# Interface edits in an antibody Fv modelled against a SWIM-type domain-containing protein

A tyrosine on one of the target's strands marked the site where the heavy chain of the starting antibody fragment sat. The light chain reached a glutamate-rich stretch of helix and loop, as well as the hydrophobic C-terminal tail. The target was a SWIM-type domain-containing protein from Caudoviricetes, or possibly one domain of it.

Target sequence: MMQHSTDYNSTYGALGMGDRFQTTQHGKVVTVAWTEGSVDGSLTYVREADGTLATVPTYGRVHVTERAPRCGCGRRFENCEHECEWPEELEDLFMV

Starting Fv: VH: EVQLQESGPSLVKPSQTLSLTCSVTGDSITSNLWSWIRKFPGNKLEYMGYILFDGNTNYHPSLKSRISITRDTSKNQYYLQLNSVTTEDTATYYCASDNPAVWGAGTTVTVSS VL: DIVLTQSPATLSVTPGDSVSLSCRASQSVGRRLHWYQQKSHESPRLLIKYAKIRASGIPSRFSGSGSGTDFTLSINSVETEDFGMYFCQQTKSHNKTFGGGTKLEIK

All structures and binding changes described here were computed by structure prediction, and none was measured. Each step edited the best design so far, called the parent. Numbering is sequential along each chain and follows no antibody scheme. Binder residues are marked heavy or light, and unmarked residues belong to the target.

## CDR-H3 and the target's strands

Step 1 changed heavy asparagine 99, which lay against Met95, to phenylalanine. Following this edit, the complex was predicted to be more stable, and the variant became the parent. The ring kept Met95 and also reached Trp34 and Arg47. Covering these large side chains probably outweighed the loss of a hydrogen bond from light Lys49 to the Glu91 backbone.

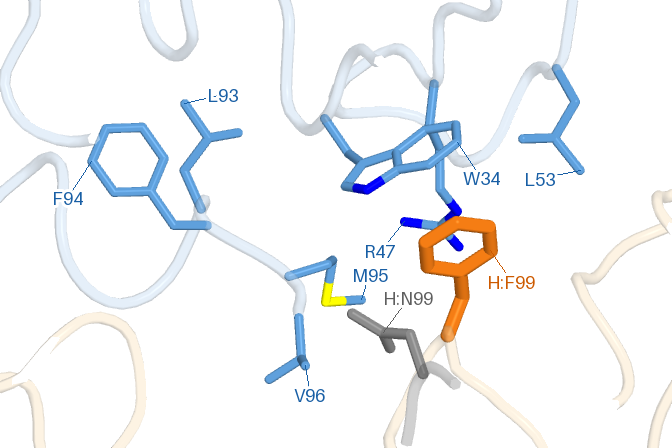
Heavy asparagine 99 (gray) to phenylalanine (orange), with target residues including Trp34, Arg47 and Met95 in blue. Here and below, any dashes link polar atoms that lie close in one sampled model; the description keeps to bonds found in a majority of the models.

## CDR-H2 and the light-chain loops

Step 2 changed heavy leucine 52 and heavy asparagine 58 to tyrosine, light arginine 31 to lysine, and light histidine 34 to proline. The leucine had touched Tyr45, the asparagine had grazed Val39, the arginine had engaged Phe77, Glu78 and His82, and the histidine had rested on Val96. Set against the parent, the variant was superior in predicted binding, and all four edits were carried forward.

Heavy Tyr52 kept Tyr45 and hydrogen-bonded to Glu36, heavy Tyr58 covered Val39, and heavy Asn56 gained a bond to Tyr45. Light Lys31 exchanged Phe77 for Cys80 and Trp86, while light Pro34 made no lasting contact. The tyrosines' longer reach may have helped, but this step isolated no single edit.

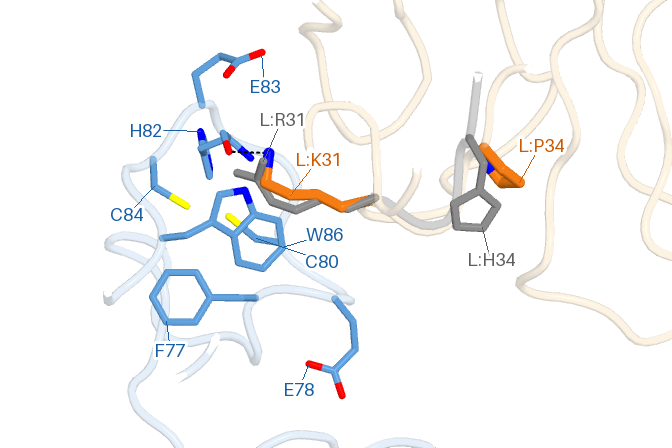
Light arginine 31 to lysine and light histidine 34 to proline, shown with Glu78, Cys80 and Trp86.

Step 3 changed heavy tyrosine 52 to leucine, light lysine 31 to arginine, and both light arginine 32 and light histidine 94 to asparagine. In that order, the old residues had touched Glu36 and Tyr45; Glu78, Cys80, His82 and Trp86; Glu78 and Asn79; and Glu36, Gly37 and Val39. The variant's modelled affinity probably sank below the parent's. All three new light-chain residues formed hydrogen bonds, but heavy Leu52 lost Glu36 and heavy Asn56 lost its bond to Tyr45, which may have contributed.

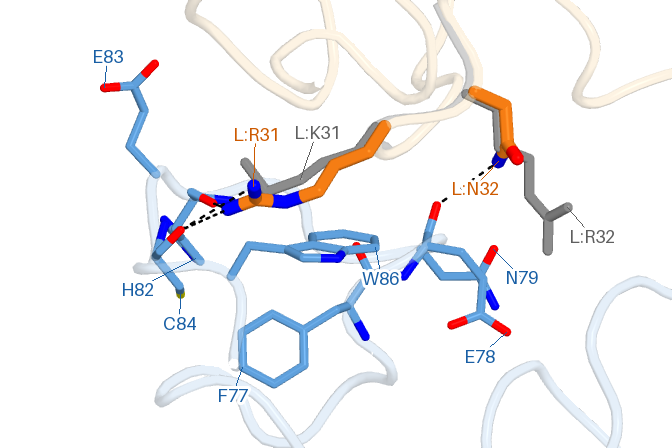
Light lysine 31 to arginine and light arginine 32 to asparagine, beside Phe77, Glu78 and Asn79.

Step 4 changed heavy serine 31 to alanine, heavy phenylalanine 53 to methionine, heavy aspartate 54 to asparagine, and light lysine 52 to arginine. The serine had grazed Arg47 and Leu53, the phenylalanine had covered Tyr45, Leu53 and Ala54, and the aspartate had bonded to Thr55. The lysine had formed a salt bridge with Glu83 and contacted Cys84 and Trp86. Together the substitutions greatly reduced predicted affinity. The Fv could not be placed reliably, so no contacts were available to explain the loss.

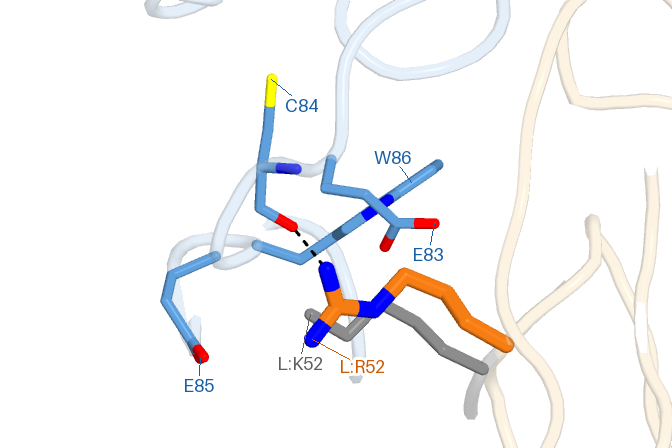
Light lysine 52 to arginine, with Glu83, Cys84, Glu85 and Trp86.

Step 5 changed heavy aspartate 54, the hydrogen-bond partner of Thr55, to serine. On this prediction, the edit would make binding weaker. Serine still touched Thr55 but no longer bonded to it, and the bond from heavy Asn56 to Tyr45 also disappeared. The shorter, neutral side chain was probably a poor substitute for a carboxylate acceptor.

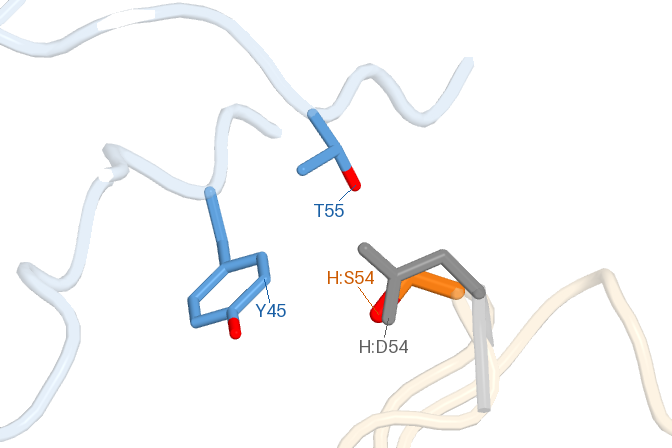
Heavy aspartate 54 to serine, near Tyr45 and Thr55.

Step 6 changed heavy tyrosine 52 to phenylalanine, light lysine 31 to arginine, light arginine 32 to asparagine, and light histidine 94 to serine. The tyrosine and histidine had shared Glu36, and the two basic residues had shared Glu78. Versus the parent, the variant was predicted to be a much weaker binder. Heavy Phe52 retained only Tyr45 and light Ser94 scarcely reached Glu36, whereas Glu78 stayed engaged. Loosening both chains' hold on Glu36 was a plausible cause.

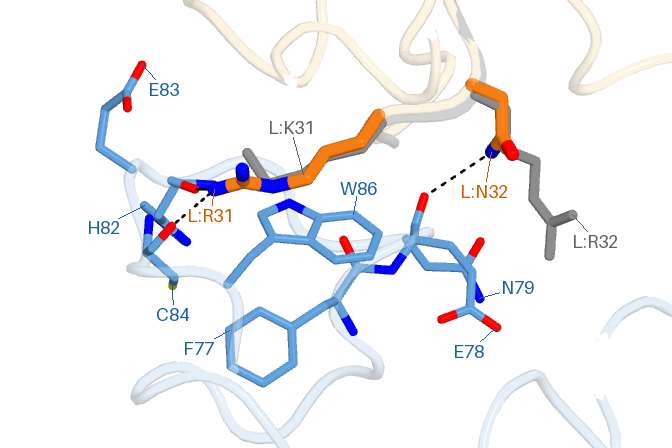
Light lysine 31 to arginine and light arginine 32 to asparagine, with Glu78, His82 and Trp86.

Step 7 changed heavy tyrosine 52, which spanned Glu36 and Tyr45, to proline. The modelled complex was far less stable after this edit. Proline touched Tyr45 but not Glu36, and heavy Tyr50, heavy Asp54 and heavy Asn56 all lost hydrogen bonds to the target. Removing the phenol, perhaps together with constraining the backbone, appeared to unsettle the whole loop.

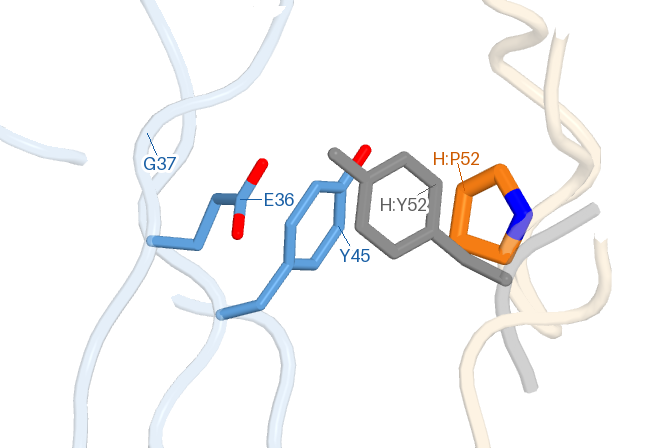
Heavy tyrosine 52 to proline, with Glu36, Gly37 and Tyr45.

## CDR-H1 and CDR-L2

Step 8 changed heavy serine 31, in marginal contact with Arg47 and Leu53, to lysine. Compared with the parent, the variant was indistinguishable in predicted binding and was not kept. Lysine merely brushed Leu53, suggesting a peripheral position with room for a longer side chain.

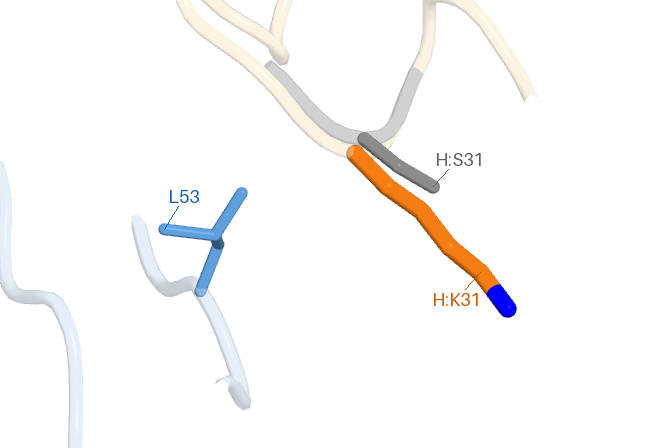
Heavy serine 31 to lysine, next to Leu53.

Step 9 changed light tyrosine 50, which sat among Met17, Glu78, Trp86 and Phe94, to glutamate. Computed affinity probably fell far below the parent's. No dependable binding geometry emerged, but the parent's structure suggested a reason: the edit removed a ring from largely hydrophobic surroundings and put a negative charge near Glu78.

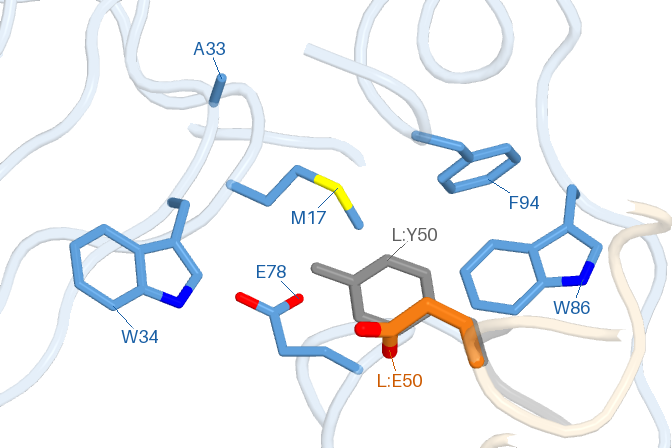
Light tyrosine 50 to glutamate, laid onto the parent's pose among Met17, Glu78, Trp86 and Phe94.

## CDR-H2 and CDR-L1

Step 10 changed heavy tyrosine 52, the partner of Glu36 and Tyr45, to asparagine. The substitution sharply reduced predicted affinity. Asparagine reached only Tyr45, heavy Tyr50 and heavy Asn56 again lost their hydrogen bonds, and heavy Leu33 left Trp34. Polarity apparently did not suffice without tyrosine's length and ring.

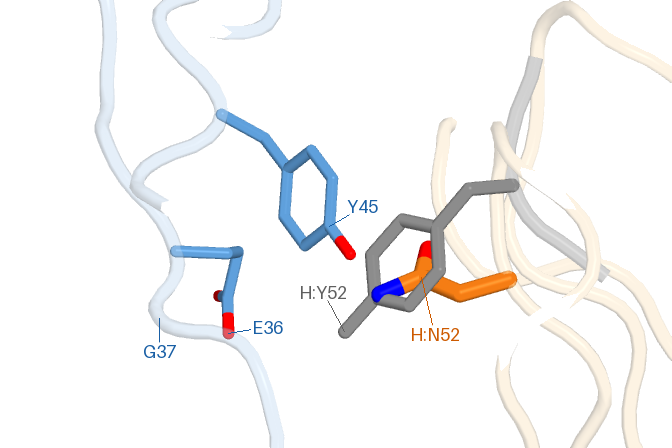
Heavy tyrosine 52 to asparagine, with Glu36, Gly37 and Tyr45.

Step 11 changed light arginine 32, which leaned on Glu78 and bonded to Asn79, to asparagine. By this prediction, binding would be about the same, and the parent was retained. Asparagine bonded to the Glu78 backbone and light Lys52 gained a salt bridge with Glu85, perhaps offsetting the lost contacts. This edit alone was therefore unlikely to explain steps 3 and 6.

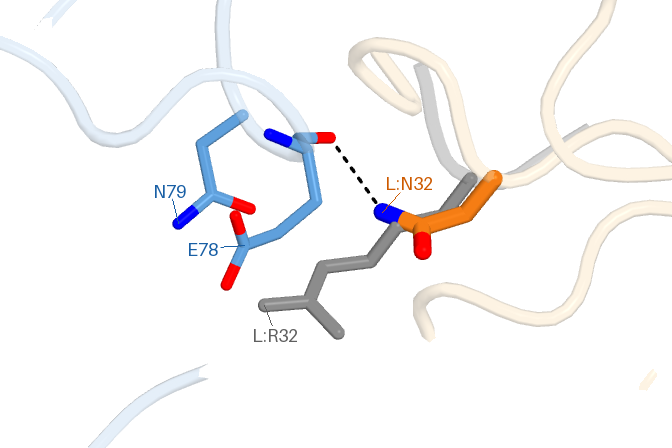
Light arginine 32 to asparagine, beside Glu78 and Asn79.

Step 12 changed heavy phenylalanine 53, which covered Tyr45, Leu53 and Ala54, to leucine. Relative to the parent, the variant was expected to be the weaker binder. Leucine touched the same residues, but heavy Asp54 switched its hydrogen bond from Thr55 to Tyr45, and heavy Leu33 lost Trp34. The broader, flat ring may have seated the loop better.

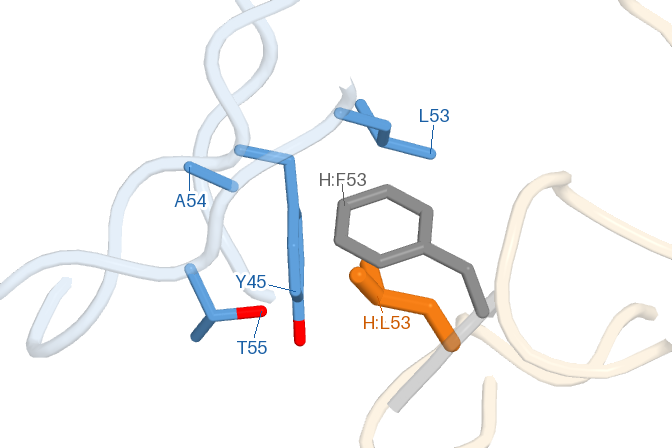
Heavy phenylalanine 53 to leucine, with Tyr45, Leu53, Ala54 and Thr55.

## The loops around Trp34, Glu36 and Tyr45

Step 13 changed heavy phenylalanine 99, which now rested on Trp34, Arg47 and Leu53, back to asparagine. Following the edit, the predicted complex was less stable. Asparagine left that patch and touched Val96, supporting the inference from step 1 that the ring's packing mattered.

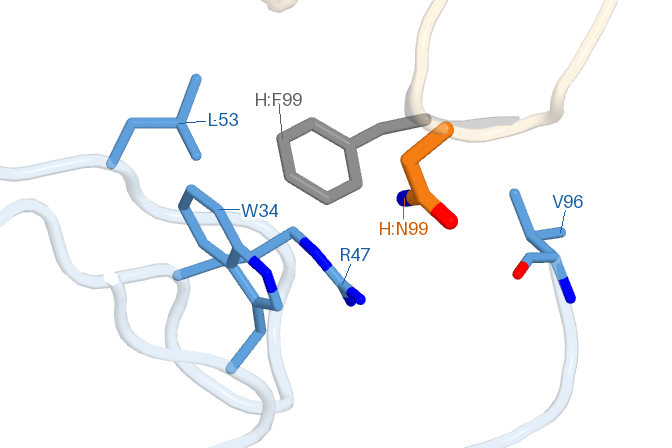
Heavy phenylalanine 99 to asparagine, with Trp34, Arg47, Leu53 and Val96.

Step 14 changed heavy tyrosine 52 to glutamine, heavy phenylalanine 99 to leucine, light lysine 52 to arginine, and light histidine 94 to valine. The tyrosine and histidine had met at Glu36, the phenylalanine had covered the Trp34 patch, and the lysine had paired with Glu83. Set against the parent, the variant's computed binding was far inferior.

Heavy Gln52 bonded to the Gly37 and Val39 backbones instead of Glu36, and light Val94 found no consistent partner. Heavy Leu99 kept only Trp34, while light Arg52 paired with Glu85. The losses around Glu36 and Arg47 may have added up, though their shares could not be separated.

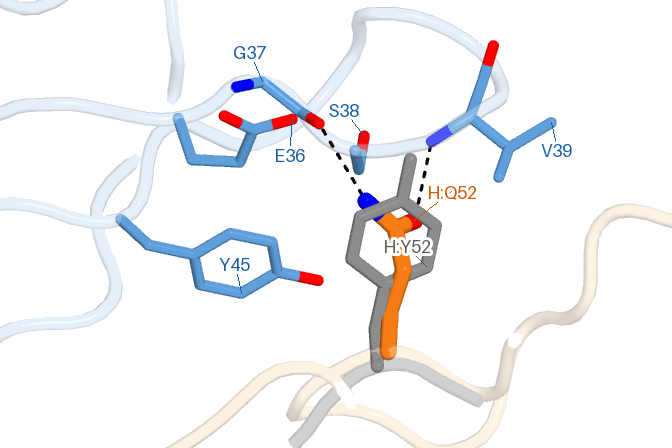
Heavy tyrosine 52 to glutamine, with the parent laid onto the new pose near Glu36, Gly37, Val39 and Tyr45.

Step 15 changed heavy phenylalanines 53 and 99 to tyrosine, light arginine 32 to asparagine, and light arginine 54 to histidine. The rings had occupied the Tyr45 and Trp34 patches, respectively. Light Arg32 had held Glu78 and Asn79, and light Arg54 had grazed Met95. Predicted affinity probably dropped far below the parent's.

Heavy Tyr53 added a bond to the Ala54 backbone, but heavy Tyr99 lost Leu53, heavy Leu33 lost Trp34, and the new light-chain residues made little or no contact. Hydroxyls may have been costly to bury here, although the contacts did not clearly account for so large a loss.

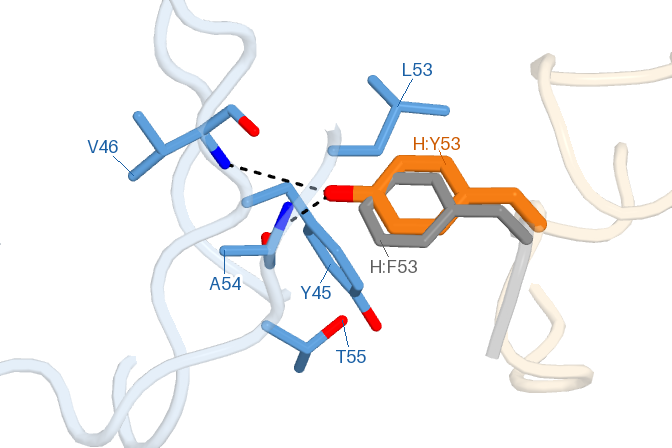
Heavy phenylalanine 53 to tyrosine, near Tyr45, Leu53 and Ala54.

Step 16 changed heavy phenylalanine 99, in contact with Trp34, Arg47 and Leu53, to glutamate. The substitution reduced modelled affinity. Glutamate touched only Arg47 and formed no salt bridge, suggesting that this patch rewarded nonpolar coverage more than complementary charge.

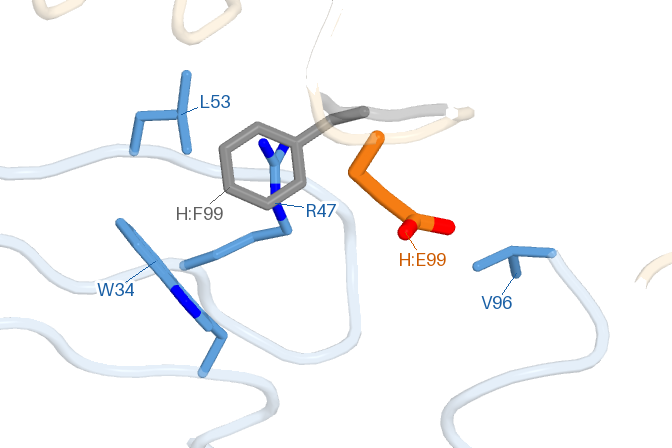
Heavy phenylalanine 99 to glutamate, with Trp34, Arg47 and Leu53.

Step 17 changed heavy tyrosine 52 to serine, heavy asparagine 56 to histidine, light arginine 54 to asparagine, and light lysine 96 to arginine. The tyrosine had bonded to Glu36 and the asparagine to Tyr45, while the arginine had skimmed Met95 and the lysine had formed a salt bridge with Glu36. On this prediction, the edits would make binding weaker.

Both light-chain contacts survived and heavy His56 lay against Leu43 and Tyr45, but heavy Ser52 had no regular partner and heavy Tyr50 lost its bond to Glu36. This was consistent with other replacements of heavy Tyr52, although the contacts did not establish why the loss was milder than in steps 7 and 10.

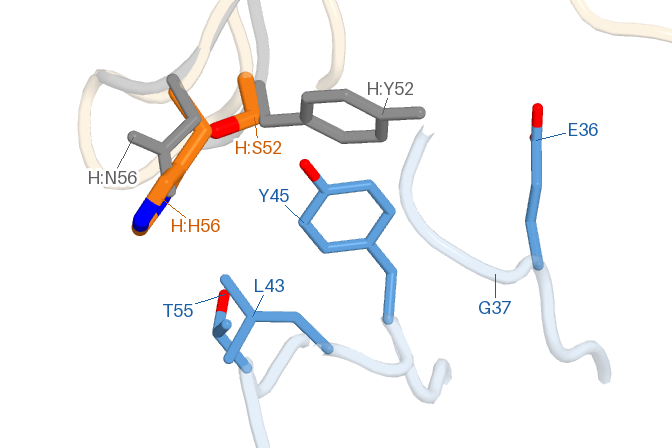
Heavy asparagine 56 to histidine and heavy tyrosine 52 to serine, with Glu36, Leu43 and Tyr45.

## The whole interface

The best design was the product of step 2, predicted to bind far better than the starting Fv and modelled with a confident interface. It carried heavy Tyr52, heavy Tyr58, heavy Phe99, light Lys31 and light Pro34.

Final Fv: VH: EVQLQESGPSLVKPSQTLSLTCSVTGDSITSNLWSWIRKFPGNKLEYMGYIYFDGNTYYHPSLKSRISITRDTSKNQYYLQLNSVTTEDTATYYCASDFPAVWGAGTTVTVSS VL: DIVLTQSPATLSVTPGDSVSLSCRASQSVGKRLPWYQQKSHESPRLLIKYAKIRASGIPSRFSGSGSGTDFTLSINSVETEDFGMYFCQQTKSHNKTFGGGTKLEIK

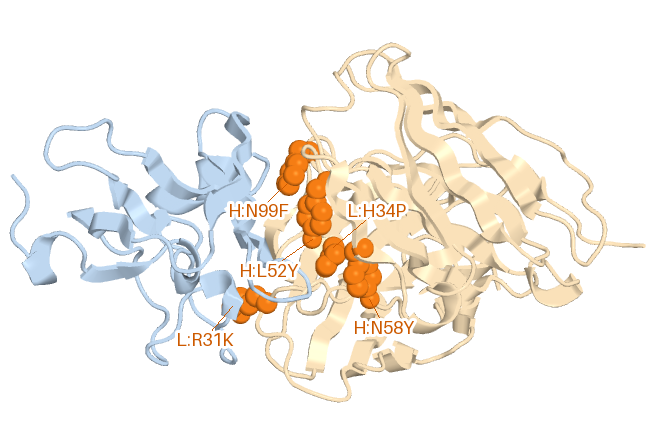
The final complex, with the target pale blue, the binder pale orange and the side chains that differ from the start as orange spheres.

On the target's strands, the predictions favored aromatic packing supported by hydrogen bonds. They preferred tyrosine at heavy 52 to span Glu36 and Tyr45, phenylalanine at heavy 53 over Tyr45, Leu53 and Ala54, aspartate at heavy 54 for Thr55, and phenylalanine at heavy 99 against Trp34, Arg47 and Leu53. Heavy Tyr50, light His94 and light Lys96 also surrounded Glu36, though none was tested alone.

On the other part of the site, the predictions favored keeping light Tyr50 against Trp86 and Phe94. Light Lys31 and light Lys52 engaged the glutamate-rich stretch, but their individual value remained unresolved, as did that of heavy Tyr58 and light Pro34. Heavy 31 tolerated lysine, and light 32 tolerated asparagine. The predictions disfavored replacing heavy Tyr52, shortening heavy Asp54, and exchanging the rings at heavy 53, heavy 99 or light 50 for smaller or acidic side chains.